Engineer: The target is a protein from Eubacteriales annotated as barstar, the barnase inhibitor, and the binder is a 67-residue minibinder.

Target sequence: MHRKLIEKNYIYICKYFEWEEKIKEEIINNSNDVLVVEIECENCKDKQSLMVEIANKLNFPSYFSYNWDSLDECLNDLEWIEFSSLIIVLRDTEYLLANEIYNLGYFYDIISDSLIEWNEGRNCNDYKTLSKIYCVLSTVENLNLLEKELKKCDIQKYI

Starting binder: NLLSESELKTKLAPIRAKMRELFLQADDGMSEEELEEIARQIYEFYVELKELNGEEPMSYEEWVASQ

The predicted pose of the binder on its target:
């Protein structure tokens, strides 16, 4: 089992088929009030298509402007989604921003910062004080390569 | 001339892997010249990805500006 716990960044990495065949079902079957949203990285090879995929899967409102600032704003809001725990799954990260690979750092910064803000209670209100967000990154082949990419992008505790 | 979906994926996967490995080699201690050389190597693989997919690549300058 190659599930890694990231205590301060709330990011986990695993093998693609481990998530698909086992971990997803375990979470759904053993948890109440968990919302799982899956982002298909094969649809996310550049910044614009990444924005479209995320907006569609997280039901972003029409004011979303398909840029990094608007992504940051929407990920720290999420008032249109009801959840106690949300797991955002990036499926098959070999494709993620493959056509614009220097954008990886911007994306991981935004995701990591949002996860920290939610889990440390700064995005919450009276009715969402217990809301938590986690991110799962899956890869078909090379957990070590994914681990190195996260370190390069300053994601320090992703085990 | 015509590649099946499986044959195309087999050709594309090592290209993506090379690009990611080059991306990892770039670090803040390198000169601007060294970083530019890495970026141009990644760009050449990006062009190869686009051409294998039958797509038109951005120019290097556009590609850099998109990031």
């Amino acid at each position: 089992m190659h599930r890694k716990l990231i205590e301060k960044n709330y990011i986990y990495i695993c093998k693609y088929f481990e998530w698909e065949e086992k971990i997803k079902e375990e979470i759904i079957n053993n948890s109440n009030d968990v919302l799982v949203v899956e982002i298909e990285c094969e649809n996310c090879k550049d910044k614009q298509s990444l924005m479209v995929e995320i907006a569609n899967k997280l039901n972003f409102p029409s004011y979303f402007s398909y840029n990094w600032d608007s992504l940051d704003e929407c990920l720290n809001d999420l008032e249109w989604i009801e959840f106690s725990s949300l797991i955002i799954v990036l499926r098959d990260t070999e494709y993620l921003l493959a056509n614009e690979i220097y954008n990886l750092g911007y994306f991981y910064d935004i995701i990591s910062d949002s996860l920290i803000e939610w889990n440390e209670g700064r995005n919450c209100n009276d009715y969402k004080t217990l809301s938590k967000i986690y991110c799962v990154l899956s890869t078909v082949e090379n957990l070590n390569l994914l681990e190195k990419e996260l370190k390069k992008c300053d994601i320090q505790k992703y085990i | 001339n015509l590649l099946s979906e499986s044959e195309l994926k087999t050709k594309l996967a090592p290209i993506r892997a090379k690009m990611r490995e080059l991306f990892l080699q770039a670090d803040d201690g390198m000169s601007e010249e060294e970083l530019e050389e890495i970026a141009r190597q990644i760009y050449e693989f990006y062009v190869e990805l686009k051409e294998l997919n039958g797509e038109e690549p951005m120019s290097y300058e556009e590609w850099v500006a998109s990031q």

Where does the binder sit?

Analyst: Mainly against the target's helices and loops around Thr93 to Asn103 and Leu145 to Lys152, which mix nonpolar and charged side chains. All structures and outcomes here are model predictions, so experiments could show something different.

Engineer: With the starting binder as the reference, where does a variant with Leu24 to Ala and Ile38 to Phe land?

Analyst: Far below it, as predicted, with no reliable placement on the target. Leu24, in the first helix, rests against target Leu145, Lys148, Glu149 and Lys152, while Ile38, in the second, only grazes target Tyr102. Alanine may cover too little, or phenylalanine may crowd its surroundings.

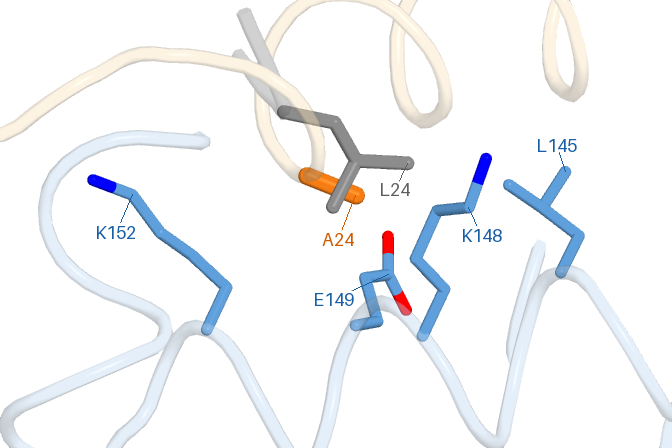
Binder Leu24 to Ala beside target Leu145, Lys148, Glu149 and Lys152, with the old side chain gray, the new one orange and target residues blue. Each close-up shows one of several predicted models, with close polar atoms joined by dashes; some don't hold up in repeat predictions, and the text doesn't count them.

Engineer: Quick check on Ala17 to Asn with Leu49 to Phe: gain, loss or wash?

Analyst: A predicted gain, and this becomes the reference. Ala17 has no stable contact, whereas Asn17 hydrogen-bonds to target Glu141 and touches Leu145. In the second helix, Leu49 just brushes target Ala98 and Asn99, but the broader Phe49 lies against Glu94, Tyr95 and Ala98. The pose also shifts, and neither edit can take sole credit.

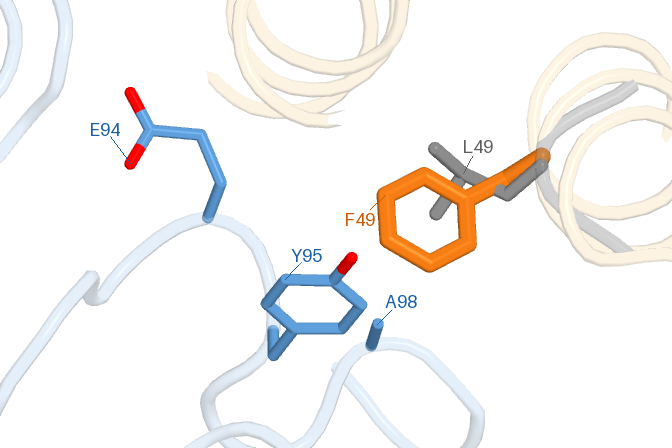
Binder Leu49 to Phe near target Glu94, Tyr95 and Ala98, with the old binder overlaid on the new pose.

Engineer: What do Met19 to Arg and Ala26 to His do to the strength of the complex?

Analyst: They are predicted to weaken it greatly, leaving no dependable pose. In the reference, Met19 leans on target Ile101, and the backbone of loop residue Ala26 hydrogen-bonds to target Lys152. A charge beside nonpolar isoleucine may be costly, though histidine could also be responsible.

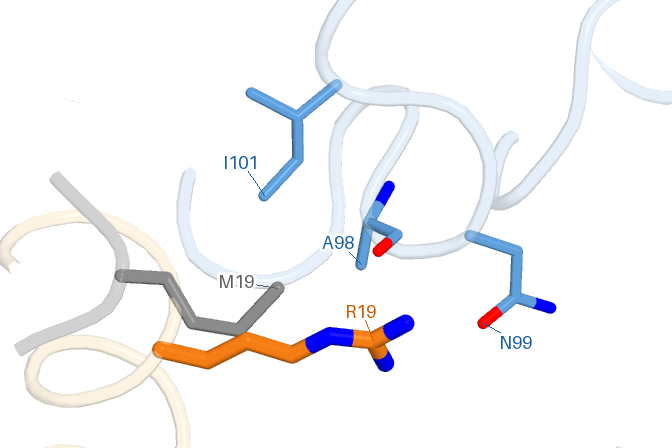
Binder Met19 to Arg near target Ala98, Asn99 and Ile101.

Engineer: Would Ala13 to Ile compromise the binder's hold?

Analyst: Yes, the predicted hold loosens. Ala13, in the first helix, fits against target Glu94, Val140 and Glu141. Isoleucine loses Glu141, and binder Ser6 and Lys9 give up some contacts, suggesting that the branched side chain nudges the helix aside.

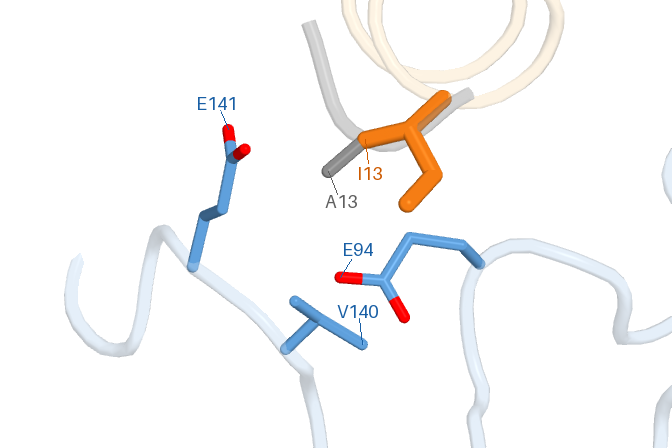
Binder Ala13 to Ile near target Glu94, Val140 and Glu141.

Engineer: Is binding preserved with Glu21 to Lys and Ala26 to Asp?

Analyst: No, predicted binding drops sharply. Position 21 touches target Leu145 either way, but Asp26 loses the backbone bond to target Lys152. Binder Arg16 also loses its bond to the target's Thr93 backbone. Either edit could be the cause.

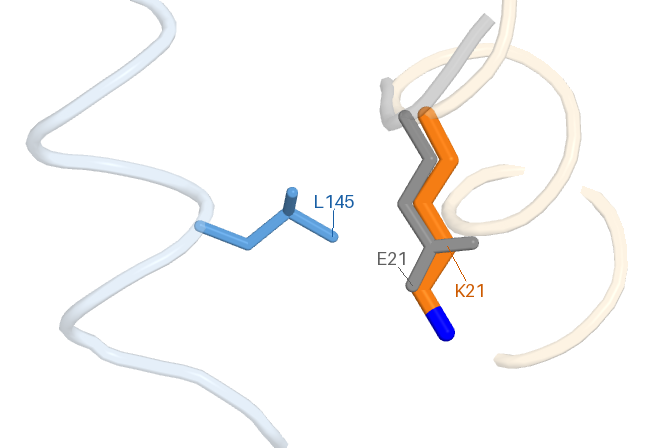
Binder Glu21 to Lys beside target Leu145.

Engineer: Where does Phe23 to Tyr with Gln67 to Leu land against the reference?

Analyst: Far below in the predictions, without a trustworthy pose. Phe23 nestles among target Ile101, Tyr102, Leu104, Glu149 and Lys152, where an added hydroxyl may not fit. The terminal Gln67 hydrogen-bonds to the target backbone at Asn99, Ile101 and Tyr102, which a leucine side chain cannot do.

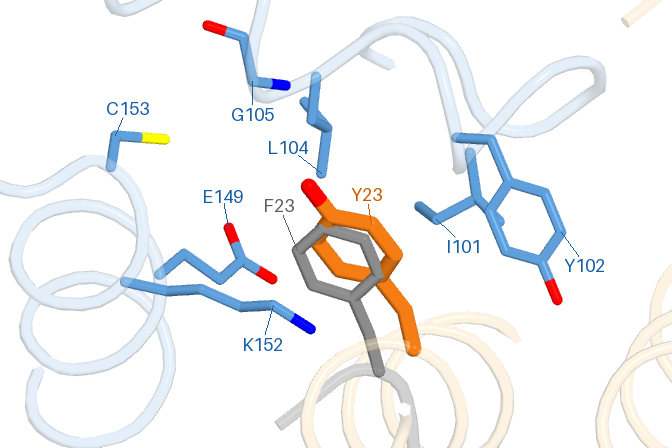
Binder Phe23 to Tyr amid target residues including Ile101, Tyr102, Leu104 and Lys152.

Engineer: Is Ser66 to Arg a gain, a loss or a wash?

Analyst: A computed gain, making it the new reference. Ser66, in the third helix, hardly reaches target Asn99, Glu100 and Asn103. Arginine extends to lie against Glu100, and its positive charge plausibly suits that acidic neighbor.

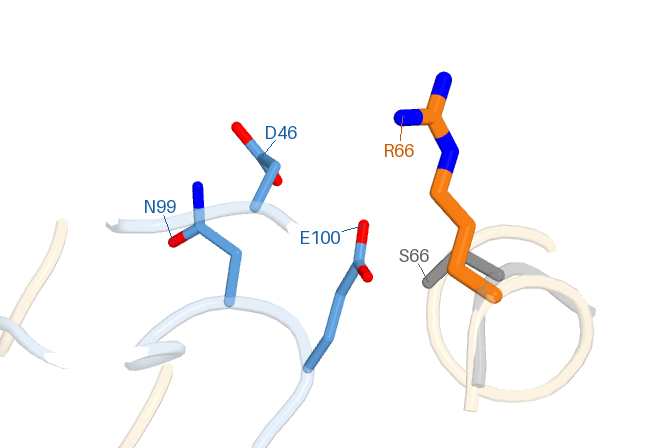
Binder Ser66 to Arg near target Asp46, Asn99 and Glu100.

Engineer: How does Arg16 to Gln affect the strength of the complex?

Analyst: It weakens the modelled complex considerably. From the first helix, Arg16 hydrogen-bonds to the target backbone at Thr93, Glu94 and Leu96. Glutamine keeps only the Glu94 bond, although it touches Tyr95. It probably lacks the reach and the array of donors to serve that stretch.

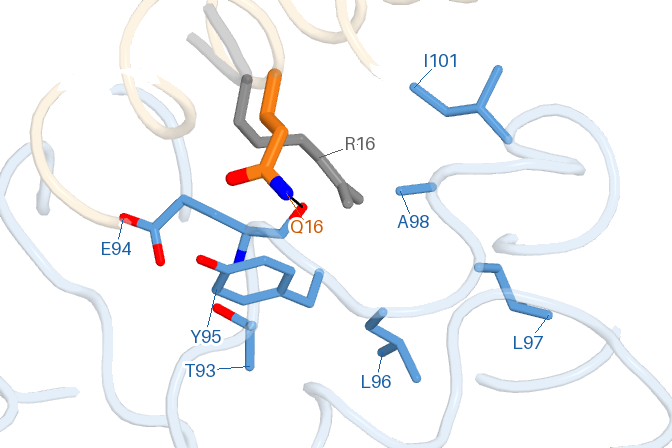
Binder Arg16 to Gln near target Thr93, Glu94, Tyr95 and Leu96.

Engineer: Would Lys9 to Arg with Ala26 to Leu compromise the hold?

Analyst: Unlikely; the predicted hold is about the same, so the reference stays. Arg9 keeps the salt bridge to target Asp92, drops the one to Glu42 and reaches Val140. Leu26 retains the backbone bond to target Lys152 and adds contact with Tyr102. These differences may be minor or may cancel.

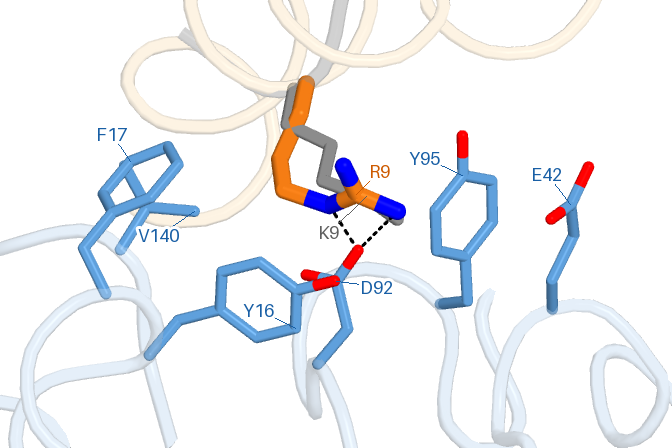
Binder Lys9 to Arg near target Tyr16, Glu42, Asp92 and Val140.

Engineer: Is binding preserved with Leu2 to Asn and Asn17 to Trp?

Analyst: Preserved and improved, by prediction, so both carry into the reference. Position 2, in the opening loop, has no lasting target contact either way. Trp17 gives up the hydrogen bond to target Glu141 but spreads across Leu145, Lys148 and Glu149. Its large ring covering their nonpolar parts is the likelier explanation, though the edit is not isolated.

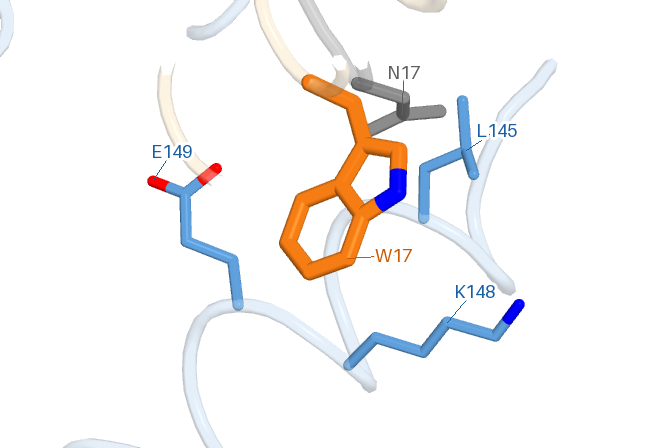
Binder Asn17 to Trp near target Leu145, Lys148 and Glu149, with the old binder overlaid on the new pose.

Engineer: Where does Ala13 to Ile land relative to this reference?

Analyst: Far below it, as modelled. Here Ala13 sits against target Glu94 and Asn142, while isoleucine keeps no consistent contact and the pose moves. Setbacks in both backgrounds suggest there is little room at this position.

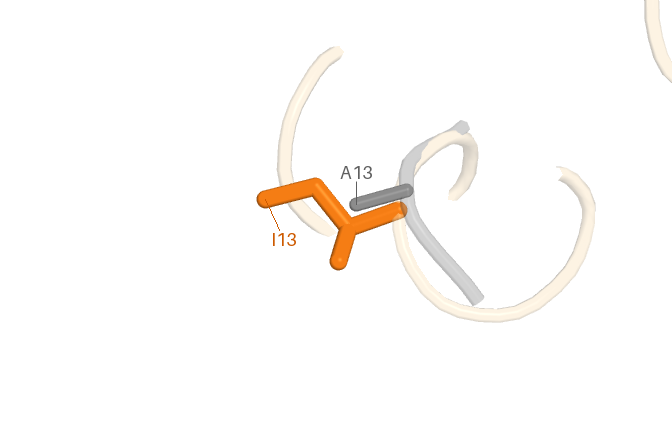
Binder Ala13 to Ile, with the old binder overlaid on the new pose and no target residue close enough to draw.

Engineer: And Arg16 to Val: gain, loss or wash?

Analyst: A large predicted loss. Arg16 now bonds to the target backbone at Thr93 and Leu96 and forms a salt bridge with Glu149. Valine merely touches Glu94 and Tyr95, and the pose shifts. As with glutamine, a shorter, neutral side chain seems unable to replace that network.

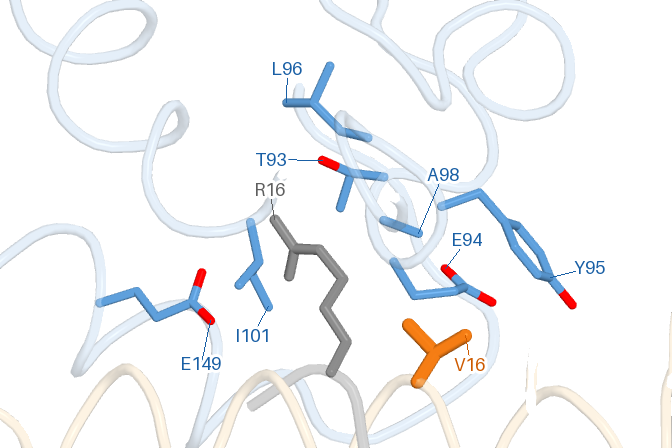
Binder Arg16 to Val near target Thr93, Glu94, Tyr95, Leu96 and Glu149.

Engineer: What does Tyr46 to Thr do to the complex?

Analyst: It greatly weakens predicted binding. Tyr46, in the second helix, rests on target Asn99, whereas threonine only skims Ala98 and Asn99. The binder repositions, perhaps because the ring props it against this loop.

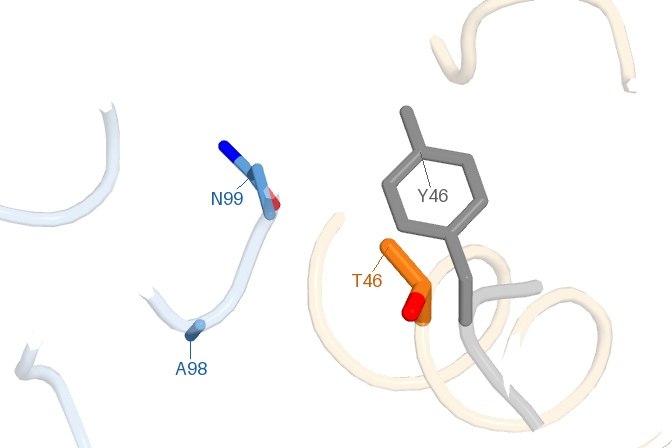
Binder Tyr46 to Thr near target Ala98 and Asn99.

Engineer: Would Glu5 to Lys with Pro14 to Met compromise the hold?

Analyst: Yes, the predicted hold weakens. Lys5 removes a like-charge pairing with target Glu42 but finds no steady partner. Met14 touches target Leu145, as proline does. Binder Thr10 and Ala13 both lose contact with target Asn142, so the first helix may sit differently.

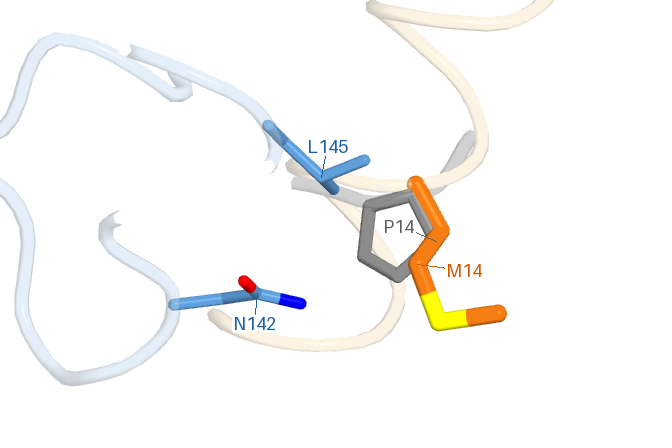
Binder Pro14 to Met near target Asn142 and Leu145.

Engineer: Does binding survive Thr10 to Val with Lys50 to Leu?

Analyst: It is much reduced in the predictions. Thr10 lies against target Glu141 and has a backbone hydrogen bond with Asn142, but Val10 only grazes Val140. Position 50 scarcely reaches target Asn99 in either form. That points toward position 10, without clearing the other edit.

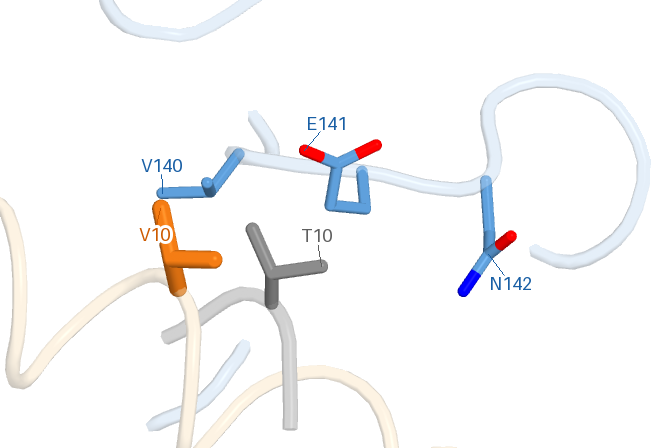
Binder Thr10 to Val near target Val140, Glu141 and Asn142.

Engineer: Where does Arg66 to Gln land relative to the reference?

Analyst: Below it, by prediction. Arg66 here forms salt bridges with target Asp46 and Glu100, which neutral glutamine trades for a backbone hydrogen bond with Tyr102. Together with the serine comparison, this suggests that positive charge matters here.

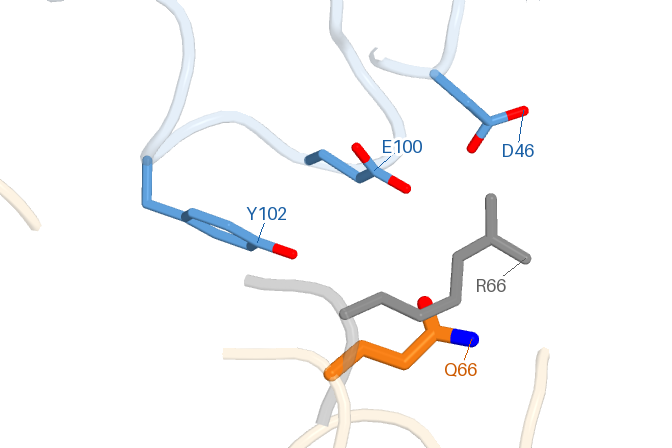
Binder Arg66 to Gln near target Asp46, Glu100 and Tyr102.

Engineer: Which design comes out best overall?

Analyst: The one carrying Leu2 to Asn, Ala17 to Trp, Leu49 to Phe and Ser66 to Arg. It is predicted to bind far better than the start, with a confidently modelled interface.

Final binder: NNLSESELKTKLAPIRWKMRELFLQADDGMSEEELEEIARQIYEFYVEFKELNGEEPMSYEEWVARQ

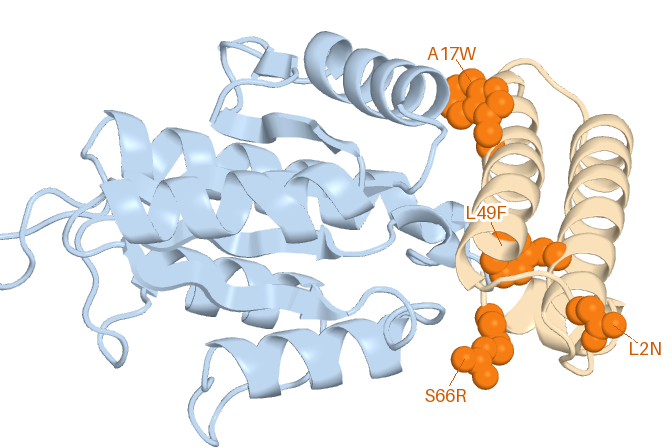
The final complex, with the target pale blue, the binder pale orange and side chains that differ from the start as orange spheres.

Engineer: What does this target want from a binder?

Analyst: Single edits give the clearest guidance. The predictions favor Arg16 facing the target's Thr93 to Leu96 backbone and Glu149, Arg66 facing target Asp46 and Glu100, a small Ala13, and the Tyr46 ring against target Asn99.

Paired edits suggest, less firmly, large aromatics at binder positions 17 and 49, covering target Leu145 and Tyr95 respectively. They also favor keeping nonpolar Met19, Phe23 and Leu24 toward target Ile101, Tyr102 and Lys152, and polar Thr10 and Gln67 by the target's loops. Lysine or arginine at binder position 9 can pair with target Asp92.

The predictions argue against branched bulk at binder position 13, shrinking position 46, and replacing either Arg16 or Arg66 with a shorter, neutral side chain.